User: The target is a MaoC domain protein dehydratase from Alphaproteobacteria.

Target sequence: MSDVRSIALDEMEIGLSAEAVRTVTEEDLDMFAKVSGDYNPVHMDEEFARATPFRGRIAHGALVASYISGVLGNQLPGPGAIFLGLNMRFFHPTRIGDEVRTRVEVKSVDLKSRKAVMDCTCYVGDKLTMQAEAEVMVRKRHRKAGD

Starting minibinder: SGITEEDKEELIELIDAMEFHFKKGQTNQALEAALNIFALIFKAEGDLDFLRIVLKRILKIVEKYGGENEYFVLMVEWLKEQLEKVKEKKKAQS

Structure prediction before any mutation:
Amino acid sequence: MSDVRSIALDEMEIGLSAEAVRTVTEEDLDMFAKVSGDYNPVHMDEEFARATPFRGRIAHGALVASYISGVLGNQLPGPGAIFLGLNMRFFHPTRIGDEVRTRVEVKSVDLKSRKAVMDCTCYVGDKLTMQAEAEVMVRKRHRKAGD
Amino acid sequence: SGITEEDKEELIELIDAMEFHFKKGQTNQALEAALNIFALIFKAEGDLDFLRIVLKRILKIVEKYGGENEYFVLMVEWLKEQLEKVKEKKKAQS
Repeated sequence: MSDVRSIALDEMEIGLSAEAVRTVTEEDLDMFAKVSGDYNPVHMDEEFARATPFRGRIAHGALVASYISGVLGNQLPGPGAIFLGLNMRFFHPTRIGDEVRTRVEVKSVDLKSRKAVMDCTCYVGDKLTMQAEAEVMVRKRHRKAGD
Repeated sequence: SGITEEDKEELIELIDAMEFHFKKGQTNQALEAALNIFALIFKAEGDLDFLRIVLKRILKIVEKYGGENEYFVLMVEWLKEQLEKVKEKKKAQS
């Protein structure tokens, strides 16, 4: 589901979902190392990485995790949402050239606290590379007159 | 050998940490410890007796706790290959 609108609390339904697709590039790893400070040679040095079990560079786990922030911030709930927490687990390395499909789905909504729990996954093909649970604060609709 | 006694201690601490995290079901933290092991273990290439000991211990831990998580599947395959290389090198030295 592609939704460019900001989703208000009263529009958050369990099962509502959004997806984005991004291909991991060498430039992405370079930029992520620069902004994060993570220059571990398993990500940055092909010769070193080829000598590891991975036989080549792998993407930073946190880079892949950042795709969840993109879906949350751009699509569901989108603008106006506040990212409160992320609990994530990694299952499969992601490599340069991989096409990562990130999906976010509404798992629960608490109308009193304005918080939603989002079930998040990243796939490369049919392989689950990571899974996460995100907590967001969702904006409340401010319409009063002329509904 | 390029490996110092301090490096050997750090490597053993990382292996202990990896096992501790596996036993607690803390797979991300076990993986992080494993990645740090790889950043350091290349220094032991000149000390085949020590390298063999640590590779065997790492393999035993990852085989026991790693399951089907692809990070650990790849590590098991790699560790078995490294142990064969160490075995061949030791035979060539005798």

All structures and binding outcomes here are computed, not measured.

Does E81Q make the binder bind the target better?

Reply: No, it is predicted to bind worse. E81, on the binder's fourth helix, forms a salt bridge with target R55. Glutamine still hydrogen bonds to that arginine but carries no charge, and the lost attraction probably accounts for the drop.

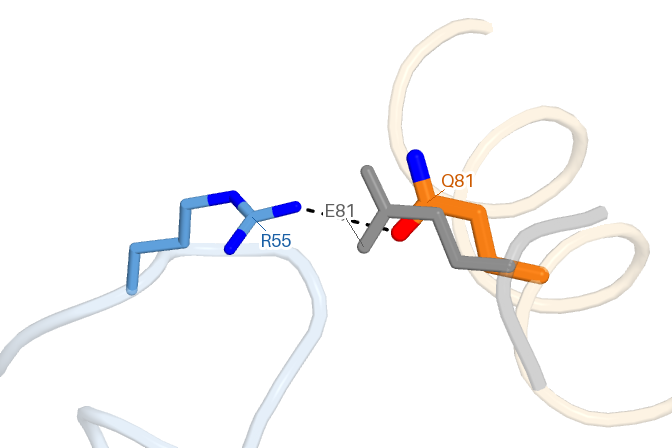
E81Q beside target R55, with the old side chain in gray, the new one in orange and the target in blue. Only one of the repeated predictions is pictured each time, with dashes for its possible hydrogen bonds; only those that persist from model to model count as bonds in the text.

User: Which direction does the affinity move with E81D?

Reply: Downward, in the prediction. Aspartate keeps the salt bridge to target R55, and binder E70 even gains a hydrogen bond to target H92 and a salt bridge to target K127. The contacts don't explain the decline, though aspartate's shorter reach and poorer fit in helices may matter.

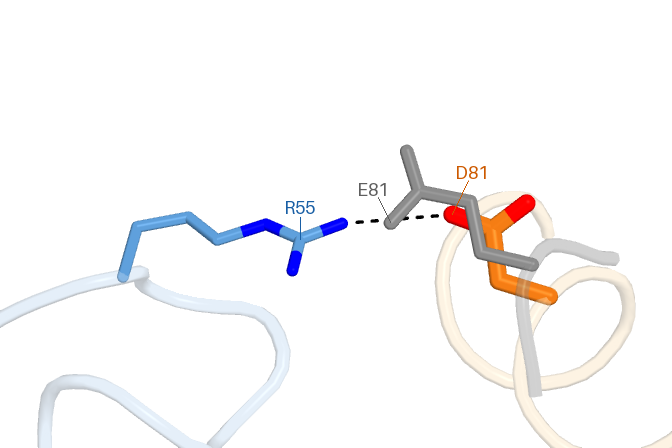
E81D with target R55.

User: If you tried L74F, what outcome would you anticipate?

Reply: A large decline in predicted binding. L74, also on helix 4, rests against target F54, and with phenylalanine there the binder can't be placed reliably. The rigid ring may be too bulky for a space that suits leucine.

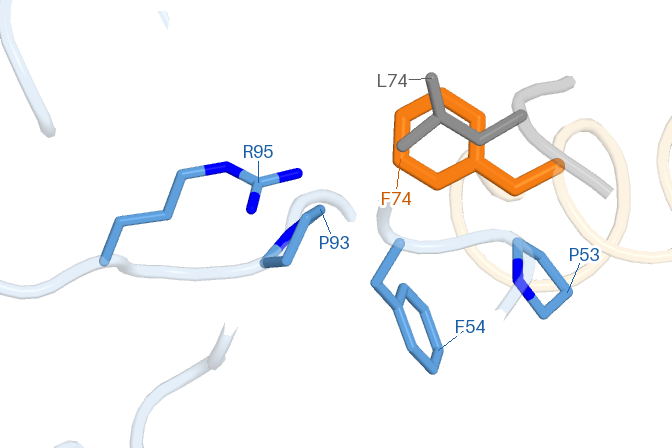
L74F among target P53, F54, P93 and R95.

User: Does L74H improve binding?

Reply: No, modelled binding is far worse. Again, leucine's contact with target F54 gives way to an uncertain binding arrangement. Histidine is more polar than phenylalanine, but both are flat rings, which suggests a shared problem of shape.

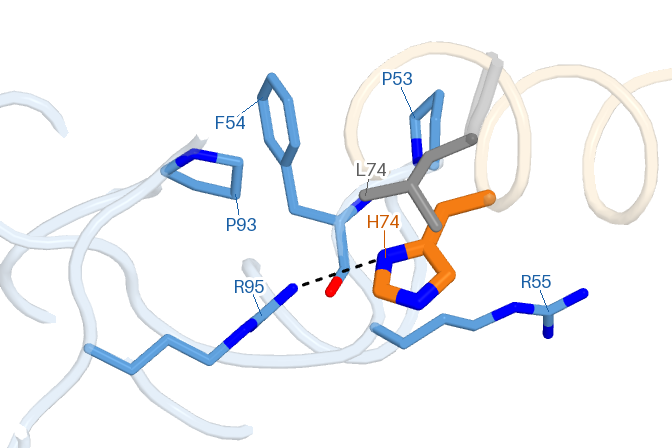
L74H with target P53, F54, R55, P93 and R95.

User: Which way does affinity go with F38W?

Reply: The computed affinity goes down. On helix 2, either ring lies against target P53. Binder E70 gains links to target H92 and K127, but binder N28 loses its hydrogen bond to the backbone of target F90. The larger ring may nudge the binder out of register. The starting design remains the parent.

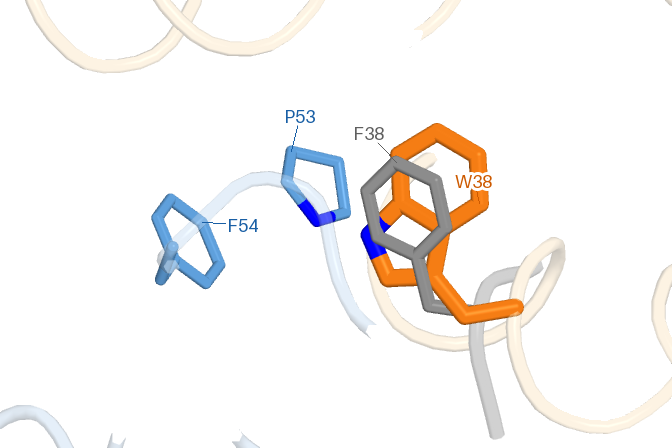
F38W next to target P53 and F54.

User: What would you expect from E10Q?

Reply: A predicted improvement. Neither glutamate nor glutamine at this helix 1 position keeps a lasting contact with the target, so the interface offers no direct explanation. Removing a negative charge could act through the binder's own fold or through longer-range electrostatics. This variant becomes the parent.

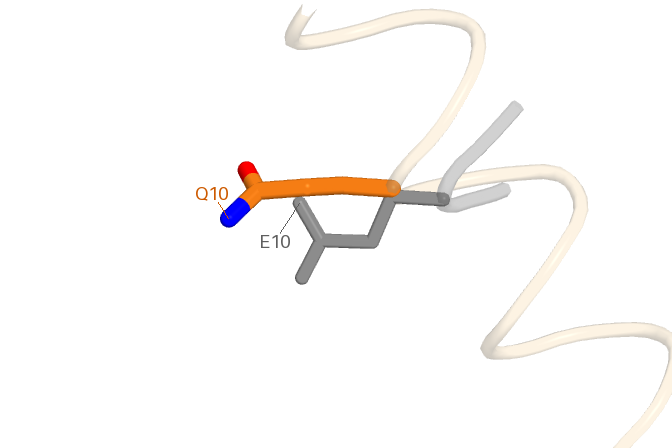
E10Q, with no target residue near enough to draw.

User: Does R52Q make this parent bind better?

Reply: No, predicted binding stays about the same. Binder position 52, on helix 3, has no consistent partner on the target as either arginine or glutamine, which fits a neutral result. The parent keeps its arginine.

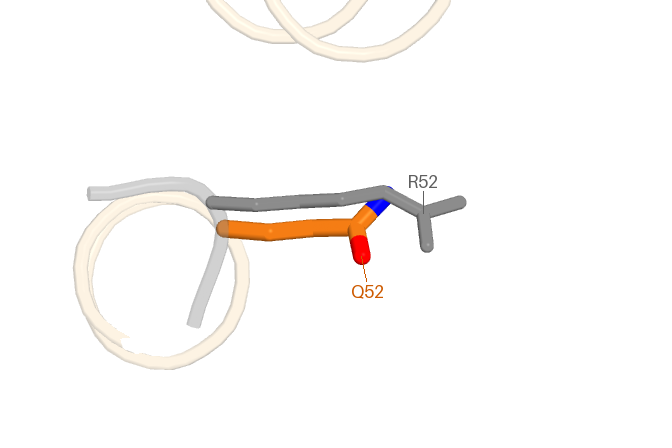
R52Q, with no target residue within drawing range.

User: Where does affinity move with F20Y, A33N and Y71F together?

Reply: Upward, by the prediction. Binder positions 20, on helix 1, and 33, on helix 2, make no stable target contact before or after. On helix 4, F71 sits against target F54, F90, F91, H92 and P93, just as Y71 does, and shedding the hydroxyl may suit this mostly nonpolar pocket.

Elsewhere, binder N36 gains a hydrogen bond to target N40, and binder F38 now also reaches target F48 and T52. The swaps arrive together, so none can take the credit alone. All three carry forward into the new parent.

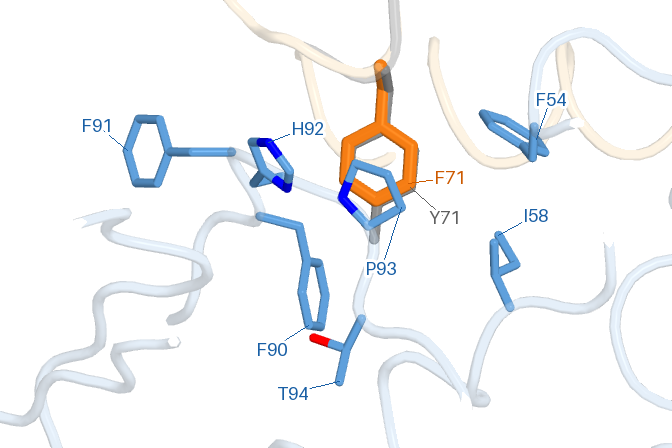
Y71F surrounded by target F54, I58, F90, F91, H92, P93 and T94.

User: What outcome would you anticipate for N69Q?

Reply: A steep fall in modelled binding. From a binder loop, N69 hydrogen bonds to the backbone of target F90 and leans on target F91. With glutamine, no dependable complex emerges. The amide is the same but sits one carbon farther out, probably too far for a backbone partner that can't easily move.

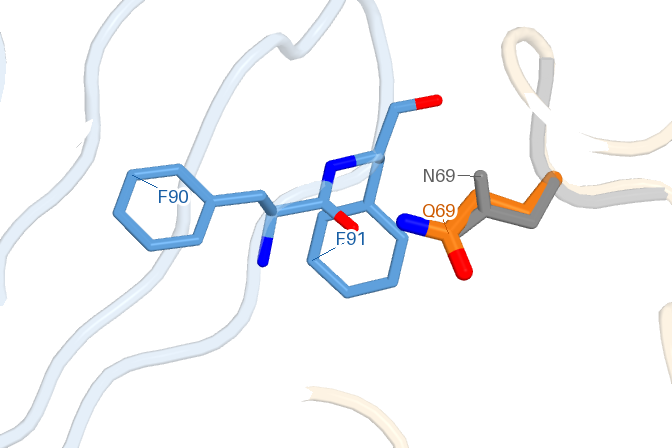
N69Q overlaid on the parent's pose, with target F90 and F91.

User: Does R52Q help binding on the current parent?

Reply: Yes, predicted binding goes up. Neither residue holds a contact with the target, so the contacts leave the gain unexplained. The same swap is neutral on the earlier parent, so its effect may depend on the surrounding sequence. This variant is now the parent.

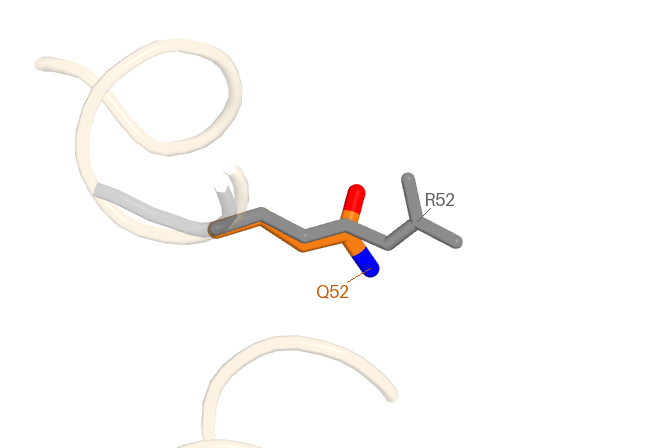
R52Q, with no target residue close enough to show.

User: Which direction does affinity take with N36Y, F38T and E70Q?

Reply: Sharply downward, as computed. Y36 loses the hydrogen bond that asparagine makes to target N40. The parent's F38 spans target F48, T52, P53 and F54, whereas the small threonine reaches only P53. Q70 keeps its backbone hydrogen bond with target F91 and its contact with H92, but lets go of P93. Binder L74 also shifts from target F54 to P93.

Thinner hydrophobic packing is a plausible cause, although the effects of these swaps can't be separated.

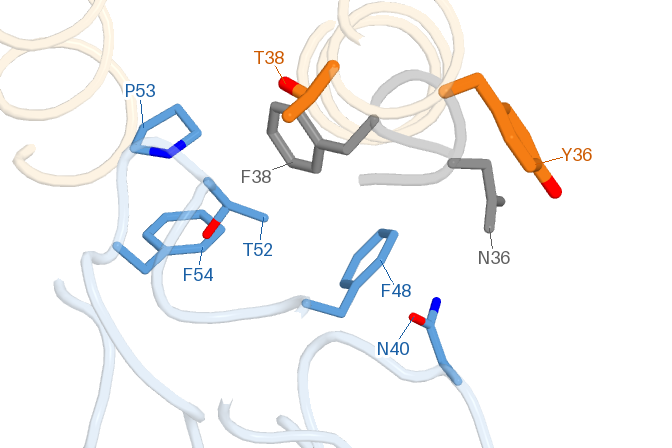
F38T and N36Y with target N40, F48, T52, P53 and F54.

User: If you tried F42W, what would happen to binding?

Reply: A large decline is predicted. F42, on helix 2, nestles against target F48, A51 and T52, while tryptophan finds no settled contact. Binder F38 also comes away from target F48, T52 and F54. The bigger ring seems not to fit, and may dislodge its neighbor one turn along the helix.

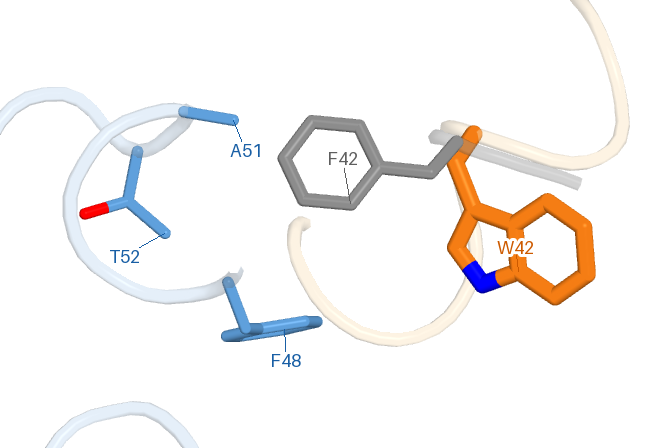
F42W near target F48, A51 and T52.

User: Does F42N make it bind better?

Reply: No, it is expected to bind far worse. Asparagine only grazes target F48, leaving A51 and T52 behind, and binder F38 loses the same contacts as with F42W. With both a larger ring and a small polar group faring badly, this patch appears to need phenylalanine's size as well as its nonpolar surface.

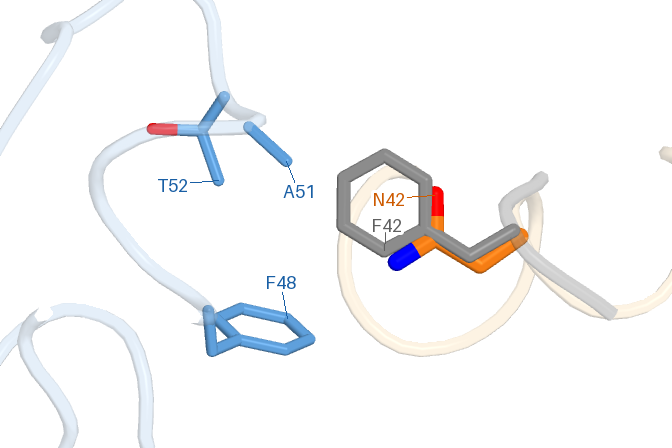
F42N with target F48, A51 and T52.

User: How does affinity move with N28T, N36K and F71Y?

Reply: Far downward, in the prediction. On helix 2, N28 hydrogen bonds to the backbone of target M88 and F90. Threonine keeps the bond to M88 and still touches F90, but no longer bonds to it. K36 gives up the link to target N40, while Y71 keeps the same neighbors as F71. Binder F38 again slips off target F48, T52 and F54.

The lost hydrogen bonds may loosen helix 2, but no single swap can be blamed.

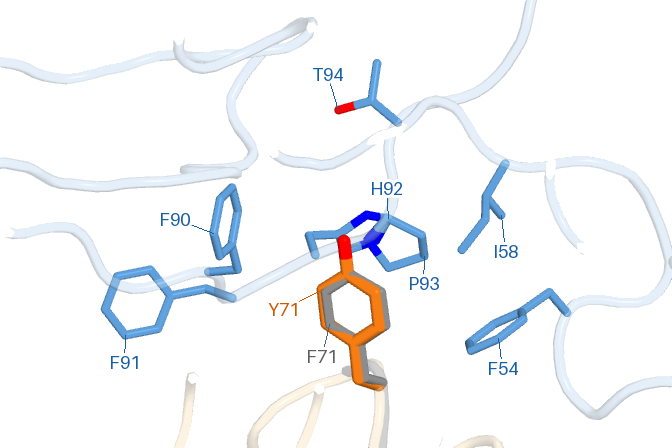
F71Y among target F54, I58, F90, F91, H92, P93 and T94.

User: What would you anticipate from E81P?

Reply: A severe drop in computed binding. The salt bridge to target R55 disappears, and proline makes no regular contact in its place. Binder E70 gains a hydrogen bond to target H92, but binder F38 loses target F48, T52 and F54. Proline lacks both the charge and a backbone NH, so it probably disturbs helix 4 as well.

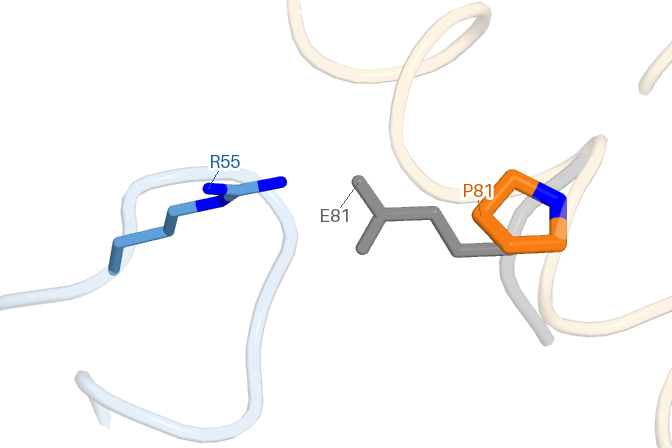
E81P beside target R55.

User: Does F38P strengthen binding?

Reply: No, predicted binding is much weaker. The ring that covers target F48, T52, P53 and F54 is gone, and the binder's position on the target becomes uncertain. Proline likely both empties that space and distorts helix 2.

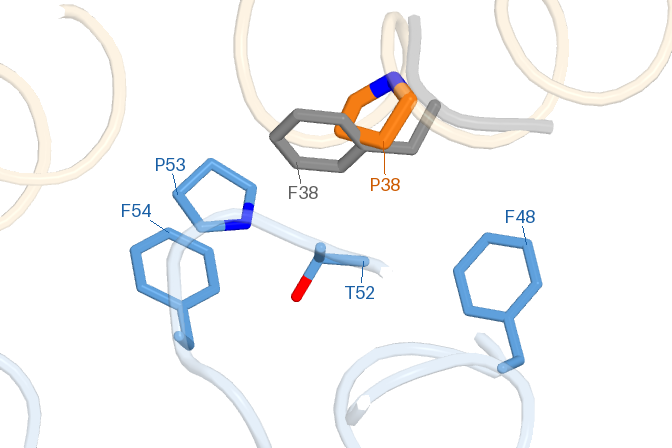
F38P superimposed on the parent's pose, with target F48, T52, P53 and F54.

User: Which way does N28Q move the affinity?

Reply: Steeply downward, as modelled. Glutamine retains the backbone hydrogen bond and packing with target F90 and adds contact with R89, but loses the bond to M88. Binder N36 also parts from target N40, and binder F38 from target F48 and T52. The extra length may push helix 2 out of place. Since the shorter threonine also misses a backbone bond, asparagine's reach looks well matched here.

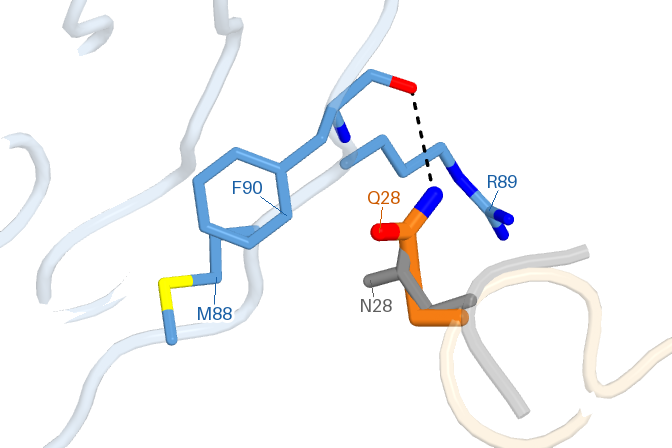
N28Q alongside target M88, R89 and F90.

User: Which design comes out best overall?

Reply: The parent carrying E10Q, F20Y, A33N, R52Q and Y71F. It is predicted to bind far better than the starting design, and its interface is modelled with confidence.

Final sequence: SGITEEDKEQLIELIDAMEYHFKKGQTNQALENALNIFALIFKAEGDLDFLQIVLKRILKIVEKYGGENEFFVLMVEWLKEQLEKVKEKKKAQS

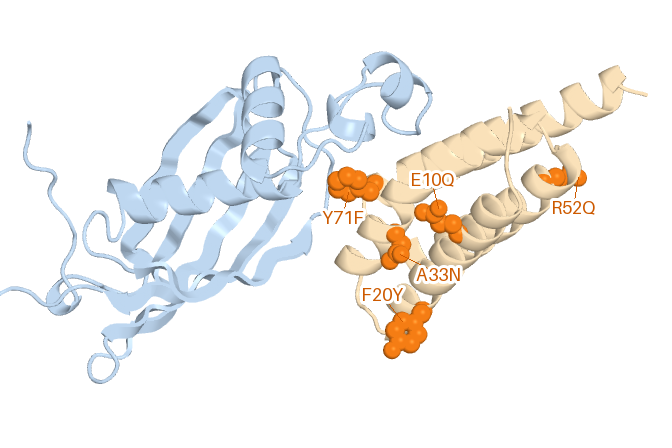
The whole final complex, with the target in pale blue, the binder in pale orange and the side chains that differ from the start as orange spheres.

User: What does this target want from a binder?

Reply: The predictions favor closely fitted nonpolar side chains against the target stretch from F48 to F54: phenylalanine at binder positions 38 and 42, and leucine at 74. Binder L35, A39, M75 and W78 add to that surface, though no variant tests them. An aromatic ring at binder position 71 bridges target F54 and the F90 to P93 segment, and the best design has phenylalanine there.

They also favor polar groups of the proper length. That means asparagine at binder positions 28 and 69 for the backbone of the target strand, and glutamate at 81 for target R55. Binder N36 bonds to target N40 and the E70 backbone to target F91, though these positions change only alongside other swaps. Positions away from the interface are worth exploring too, as E10Q and R52Q show.

For predicted binding, avoid bigger rings at 38 and 42, small polar residues in their place, rings at 74, longer amides at 28 and 69, a shorter or uncharged side chain at 81, and proline in the contacting helices.